Designing an antibody Fv against the general stress protein CsbD

A proline sits in a loop just past a helix of the target, the general stress protein CsbD from Bacteroidota, and both chains of the starting antibody Fv meet over its ring. The structures and binding effects described here are all computed, so take them as plausible estimates rather than measurements.

Target sequence: MINSTANTAPIKNWNEQKSKLITRFPTLTEADLHYENGKKDEMLAKVQVKLGKTKEELATIIAAL

Starting design: VH: QVQLVESGGGVVQPGRSLRLSCAASGFTFSRSYFHWVRQAPGKGLEWVALILFDGSNKYYADSVKGRFTISRDNSKNTVYLQVNTLRAEDTALYYCARNSFDDSGGNYIILQYWGQGTLVTVSS VL: QSVLTQPPSVSAAPGQMVTISCSGSSSNIGLFRASWYQHLPGTAPKLLIYDDDKRASGIPDRFSGSKSGTSVTLGITGLQTGDEADYYCGTWDRKKQTYVFGGGTKLTVL

Predicted starting complex, target first:
């Protein structure tokens, strides 16, 4: 179970979400979206910087995938 | 009005270096992505490099990796292309282009605005 | 050779129509939206079509774009002598992690 509240993506397969993110944001790579257990938020913070999105903007985008 | 003005081209010998500049105005520079594109005599357009708004995320064509460096100075509204170890095949007109903005939350890659180019000639 | 394949040239008379094809793969046109650019001699390239089929600002509706599978097509109707130019398709390629242009198509209006 994903344990965050307002910023938690819906329960979905992360591999499916990764594919959709790369299609929507062509400069993202598989490596950009890889994370070690417990480090998803660290990965998302780097993606925010790369895409120029706030935490809230990125969470909204991911939730709508 | 969006304006991009390239400079720094010239005639140089093989193995030498140049720094190309692209002075930008008419938009929010710090929130824009920029490309370099070149066209060799009698050839088509060749994409060279992309820099994202934060300056740390950069992409290069295989033909220039390890030799060219794209950079930006947001305080001067200027994009640079450092072209090192020049070869005859690098002879081209070099264009700067600004990527479009996408208000749907995506970062699509669309070369919307272009400068007039600066010519680099690599000649012995 | 170019990752995206275009015919080297096309020609037609004023007032007629022409299409220009651009064939790619599942790593580029099959994944990402494509654009078309016009390059008139002695000028900077100009965006014609983005997002596969949308005209850029100021582009007349006689220019159109479409996508089918891994290919995109530029259509130009009511040809004018001022349309003589080189035309390029372009998009991102996932495998290369670069932007790629087609080889270009020279349009001659006879």
């Amino acid at each position: 179970m994903i344990n965050s509240t307002a910023n938690t993506a819906p329960i979905k397969n992360w591999n499916e979400q990764k594919s959709k993110l790369i299609t929507r944001f062509p400069t993202l790579t598989e490596a950009d979206l890889h994370y070690e257990n417990g480090k998803k938020d660290e990965m998302l913070a780097k993606v925010q910087v790369k895409l120029g999105k706030t935490k809230e903007e990125l969470a909204t985008i991911i939730a709508a995938l | 009005q969006v304006q991009l003005v390239e400079s720094g081209g010239g005639v140089v010998q093989p193995g030498r270096s140049l720094r190309l500049s692209c002075a930008a105005s008419g938009f929010t520079f710090s929130r824009s992505y920029f490309h370099w594109v070149r066209q060799a005599p009698g050839k088509g357009l060749e994409w060279v490099a992309l820099i994202l708004f934060d300056g740390s995320n950069k992409y290069y064509a295989d033909s220039v990796k390890g030799r060219f460096t794209i950079s930006r100075d947001n305080s001067k509204n200027t994009v640079y292309l450092q072209v090192n170890t020049l070869r005859a095949e690098d002879t081209a007109l070099y264009y700067c282009a600004r990527n479009s903005f996408d208000d749907s939350g995506g970062n699509y890659i669309i070369l919307q605005y272009w400068g007039q180019g600066t010519l680099v000639t690599v000649s012995s | 050779q170019s990752v995206l394949t275009q015919p080297p040239s096309v020609s037609a008379a004023p007032g007629q129509m022409v299409t220009i094809s651009c064939s790619g793969s599942s790593s580029n046109i099959g994944l990402f939206r494509a654009s078309w650019y016009q390059h008139l001699p002695g000028t900077a390239p100009k965006l014609l079509i983005y997002d596969d089929d949308k005209r850029a600002s100021g582009i007349p509706d006689r220019f159109s774009g479409s996508k089918s599978g891994t290919s995109v097509t530029l259509g130009i109707t009511g040809l004018q002598t001022g349309d003589e130019a080189d035309y390029y398709c372009g998009t991102w390629d996932r495998k290369k992690q670069t932007y790629v242009f087609g080889g270009g198509t020279k349009l001659t209006v006879l």

Numbering runs sequentially along each chain, not by an antibody scheme. Binder residues are labelled heavy or light.

At the start, target P26 is surrounded by light F32, light W92 and heavy I109. The second heavy-chain loop, CDR-H2, covers target T27 and the stretch from K50 to G52, while CDR-H3 runs past target R24, F25 and K53. The light chain also reaches the target helix at I22 and T23.

1. Were the binder to take on heavy F53→N + heavy I109→S, the predicted result would be weaker binding. Heavy F53 lies against target L51 and G52, and heavy I109 against target P26. With both replaced by smaller polar residues, no reliable complex emerges. Lost nonpolar contact is a likely cause, though the two effects cannot be separated. The starting design remains the running best.

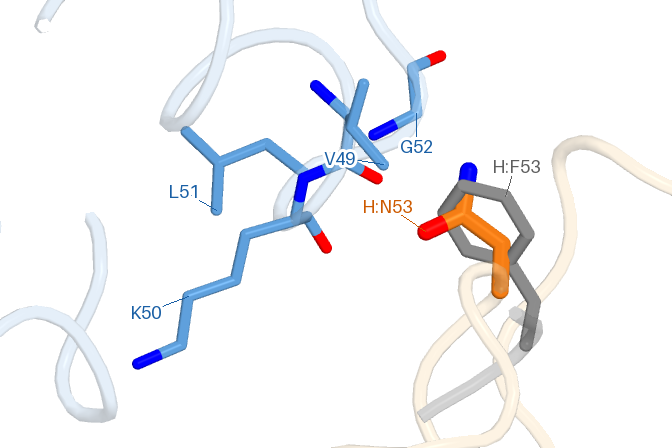
Heavy F53→N beside target V49, K50, L51 and G52, with the old side chain in gray, the new one in orange and target residues in blue. Here and below, any dashes link polar atoms that lie close in one sampled model; the text counts only contacts that most of the models share.

2. Heavy N57→T + heavy G106→R is worth a look, because it is predicted to impair binding. Heavy N57 rests on target K50, and heavy G106 grazes target R24, F25 and K53. The candidate's placement is uncertain, but a bulky positive arginine may fit poorly beside two positive target residues. Threonine could also disturb the contact with target K50. Neither substitution is kept.

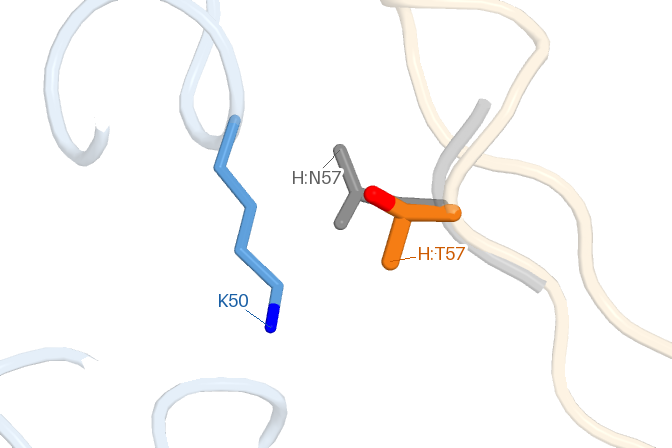
Heavy N57→T beside target K50.

3. In silico, heavy L52→Y should lower affinity for the target. The leucine fits against target T27 and K50, whereas the tyrosine version has no dependable binding geometry. A longer, rigid ring with a polar tip is probably too much for this space, and the leucine stays.

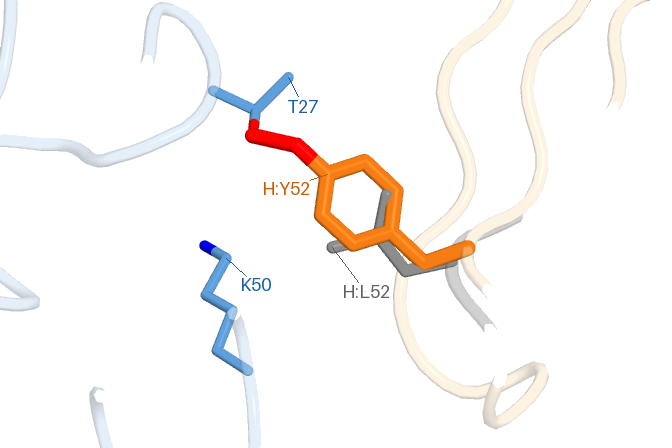
Heavy L52→Y with target T27 and K50.

4. Under heavy S104→G + light L31→K, interaction with the target is predicted to be favoured. Light L31 only brushes target T23, but the lysine lies along that residue and hydrogen bonds to it and to the backbone of target S19. Glycine at heavy 104 gives up a backbone hydrogen bond to target R24, while elsewhere heavy R31 gains a bond to the backbone of target G52. Lysine's reach and amino group plausibly suit the polar groups of the helix, although the glycine may contribute too. Both substitutions enter the running best.

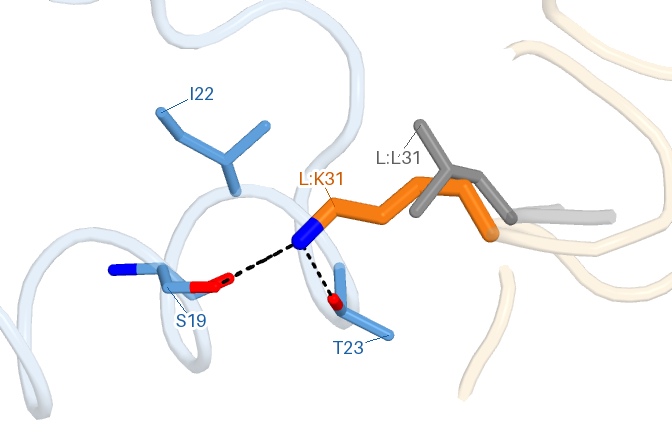
Light L31→K with target S19, I22 and T23.

5. With heavy R31→Y + light F32→Q, modelled binding trails that of the running best by a wide margin. The candidate removes both the arginine that bonds to the target G52 backbone and the ring that covers target I22, T23 and P26, and it cannot be placed with confidence. Glutamine seems a poor match for that largely nonpolar patch, but either substitution could be responsible. Both are dropped.

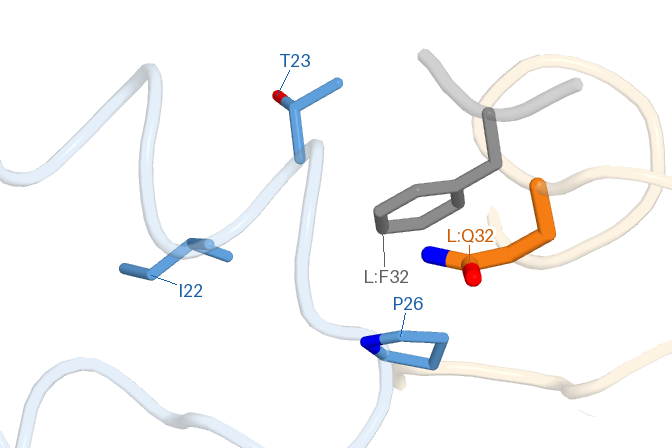
Light F32→Q with target I22, T23 and P26.

6. Following heavy F34→M, the Fv is expected to bind more strongly. Neither side chain makes lasting contact with the target, and light R94 actually stops resting on target I22, so the contacts do not explain the gain. Flexible methionine might alter the packing beneath the binding loops, but that is conjecture. Heavy M34 is carried forward.

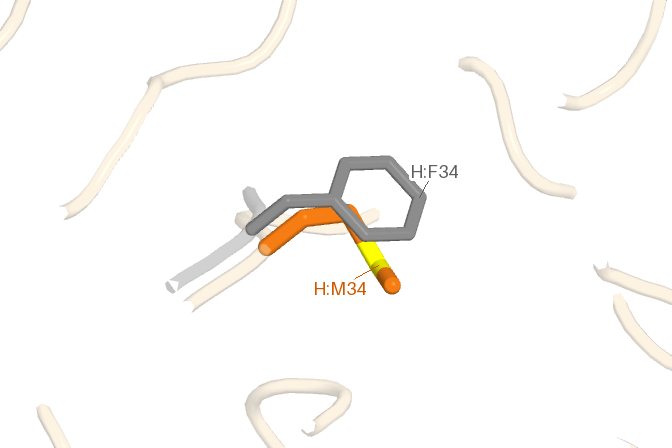
Heavy F34→M, with no target residue near enough to draw.

7. Were the binder to adopt heavy N107→Q, the computed result would be improved binding. In the running best, the asparagine touches target F25 and hydrogen bonds to target K53 and the backbone of target L51. Glutamine keeps the F25 contact and trades those bonds for one between its own backbone and that of target R24. Heavy D102 also forms a salt bridge with target K53. The extra methylene may let CDR-H3 settle differently, freeing that lysine for a charged partner. This candidate becomes the running best.

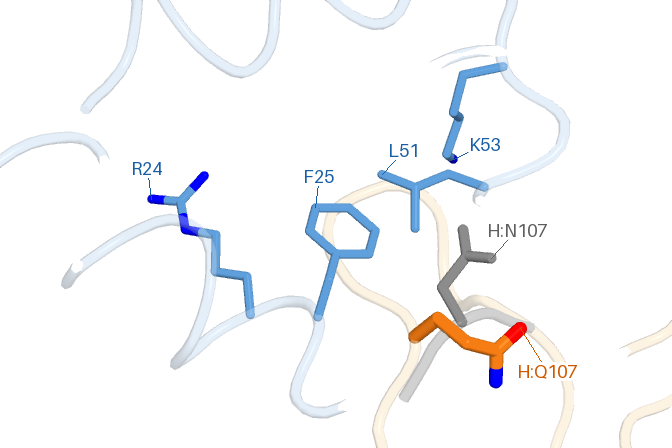
Heavy N107→Q among target R24, F25, L51 and K53.

8. Heavy Q107→D + light W92→V deserves a look, because it severely impairs predicted binding. The aspartate makes a salt bridge with target R24, but loses the backbone bond to it and the contact with target F25. Valine still touches target P26, yet lacks the tryptophan's hydrogen bond to that residue's backbone and its contact with target T27. The links from heavy D102 to target K53 and from light K31 to target S19 also suffer. The new charge pair apparently cannot pay for these losses, and neither substitution is kept.

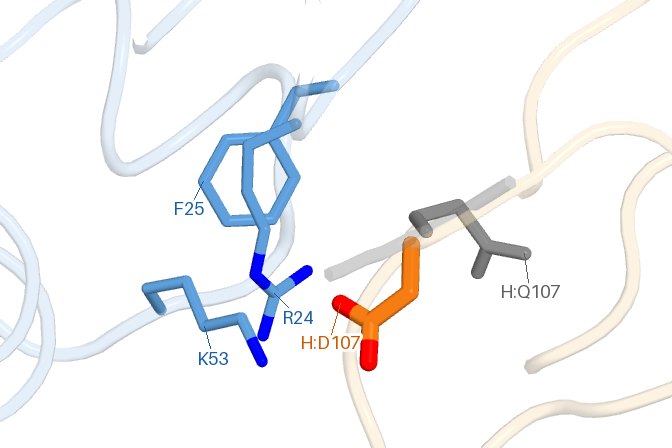
Heavy Q107→D with target R24, F25 and K53.

9. In silico, heavy L50→Q + heavy Q107→P should lower affinity sharply. Heavy L50 only skims target T27, while heavy Q107 engages target R24 and F25. The candidate gives no trustworthy complex to inspect. Proline has no amide hydrogen and restricts the backbone, so it could disrupt the pairing with target R24, though a polar residue at heavy 50 may also do harm. The running best stands.

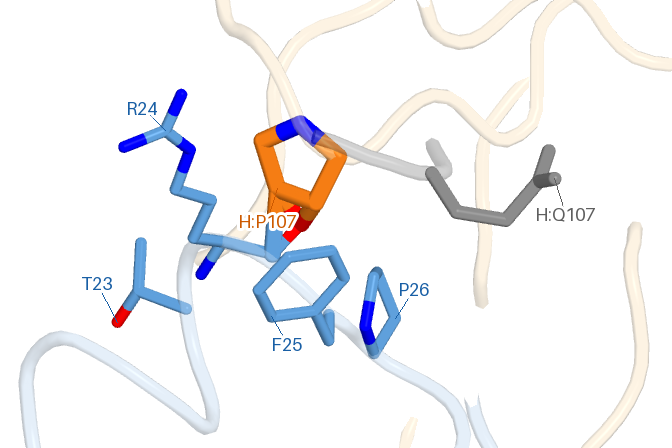
Heavy Q107→P with target T23, R24, F25 and P26.

10. Under heavy G106→P, interaction with the target is expected to be strongly disfavoured. Glycine makes only glancing contact with target R24 and F25, and proline makes none that persists. So small a difference hardly explains the outcome. More likely, CDR-H3 needs a backbone shape that glycine allows and proline prevents. The glycine is retained.

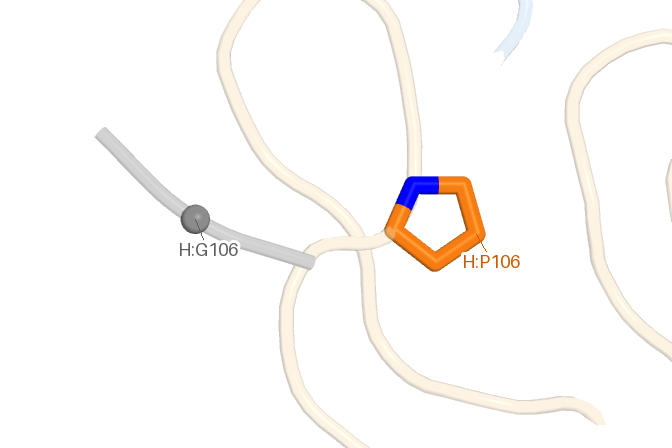
Heavy G106→P, with the old binder overlaid on the new pose and no target residue close enough to draw.

11. For the heavy Y59→P candidate, predicted binding falls behind that of the running best. The tyrosine lies against target T27 and hydrogen bonds to its backbone and to target K50, spanning the two segments of the site. Proline holds on to neither. A new contact between light K31 and target I22 seems insufficient compensation, and the tyrosine stays.

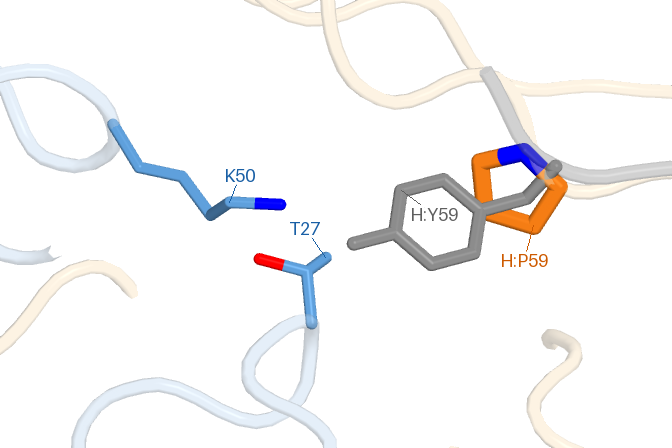
Heavy Y59→P with target T27 and K50.

12. Following heavy D103→E + light R33→V, the Fv is predicted to bind about as strongly as before. Neither position has a stable contact with the target, before or after, which fits the neutral result. The running best is left as it is.

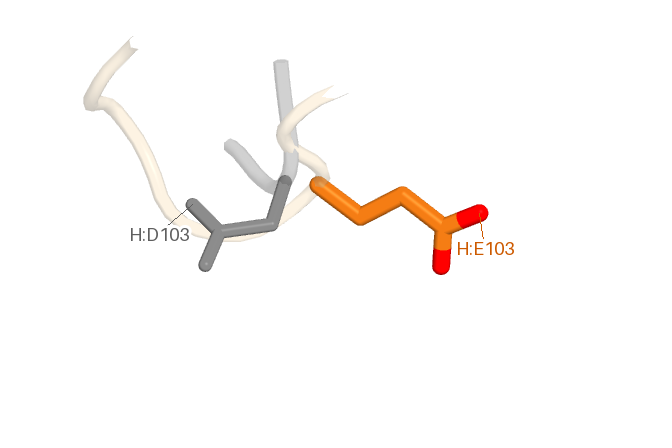
Heavy D103→E, with no target residue within drawing range.

13. Were the binder to take on heavy F53→M, modelled binding would be essentially unchanged. Methionine touches target L51 and G52 more lightly than the ring does, while heavy R31 picks up its hydrogen bond to the target G52 backbone, which comes and goes between designs. That bond may offset the looser packing, or a nonpolar side chain may simply be enough here. The phenylalanine is kept.

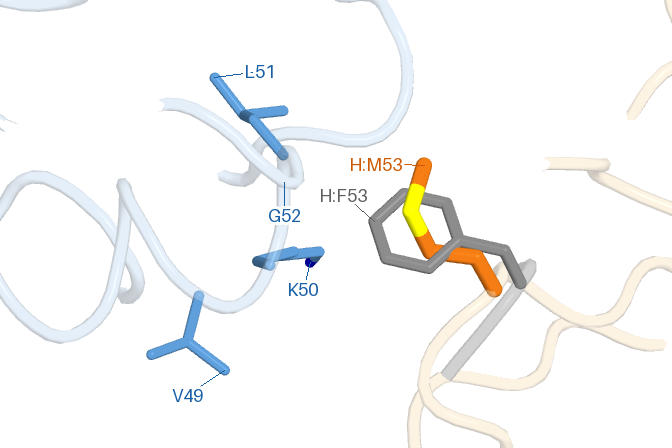
Heavy F53→M beside target V49, K50, L51 and G52.

14. Light W92→D merits a look, because it is computed to weaken binding greatly. Tryptophan spreads over target P26 and T27 and hydrogen bonds to the proline's backbone. With aspartate, no convincing bound arrangement is found. A short carboxylate can neither cover that surface nor donate the bond. Valine in candidate 8 also lacks the broad ring and the donor, so the same reasoning may apply there. The tryptophan stays.

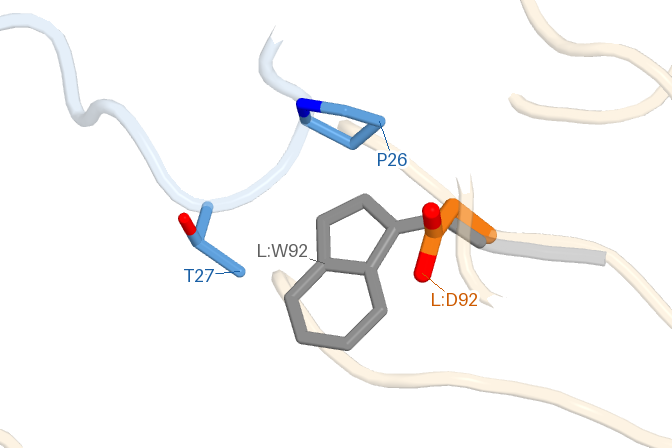
Light W92→D with target P26 and T27, the variant overlaid on the earlier design's pose.

15. In silico, light F32→K should reduce affinity by a large margin. The phenyl ring covers target I22, T23 and P26, and the lysine version cannot be positioned reliably. A flexible, charged side chain is presumably a poor replacement on this patch, in line with the glutamine in candidate 5, and here the substitution acts alone. It is not adopted.

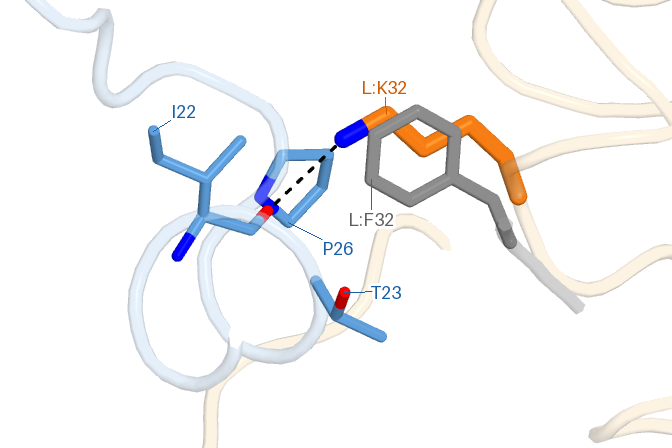
Light F32→K with target I22, T23 and P26.

The best design overall is candidate 7, which carries heavy F34→M + heavy S104→G + heavy N107→Q + light L31→K. Its predicted binding is far better than that of the starting design, and its interface is modelled with confidence.

Final design: VH: QVQLVESGGGVVQPGRSLRLSCAASGFTFSRSYMHWVRQAPGKGLEWVALILFDGSNKYYADSVKGRFTISRDNSKNTVYLQVNTLRAEDTALYYCARNSFDDGGGQYIILQYWGQGTLVTVSS VL: QSVLTQPPSVSAAPGQMVTISCSGSSSNIGKFRASWYQHLPGTAPKLLIYDDDKRASGIPDRFSGSKSGTSVTLGITGLQTGDEADYYCGTWDRKKQTYVFGGGTKLTVL

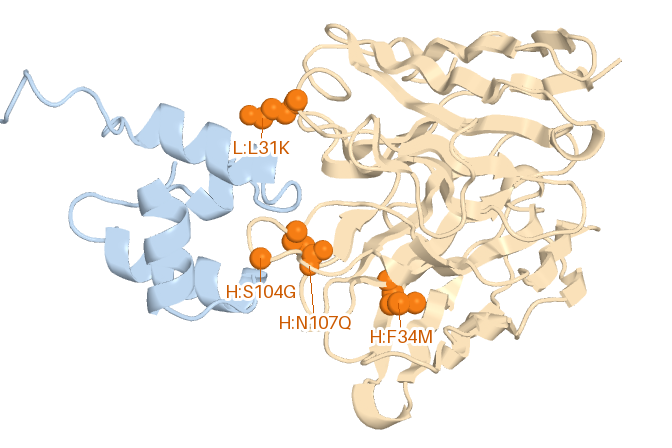
The whole final complex, with the target in pale blue, the binder in pale orange and side chains that differ from the start as orange spheres.

For this target, the predictions favour aromatic and nonpolar cover around the proline. Light F32 and light W92 have the clearest support, and heavy I109 joins them on target P26. Across target T27 and K50, they prefer leucine to tyrosine at heavy 52, and a hydrogen-bonding tyrosine to proline at heavy 59. Heavy 53, over target L51 and G52, accepts either phenylalanine or methionine.

Around that core, the favoured design uses polar side chains with enough reach. Light K31 bonds to target S19 and T23, heavy Q107 lies on target F25 while pairing with the backbone of target R24, and heavy D102 meets target K53. Heavy Y108 adds packing against target R24. Away from the target, methionine is preferred to phenylalanine at heavy 34.

The predictions argue against charged replacements for the two light-chain aromatics, a bulky ring at heavy 52, and proline at heavy 59 or 106. Paired substitutions add a more tentative warning against small polar residues at heavy 53 and 109, arginine at heavy 106, and aspartate or proline at heavy 107, even where a new salt bridge is on offer.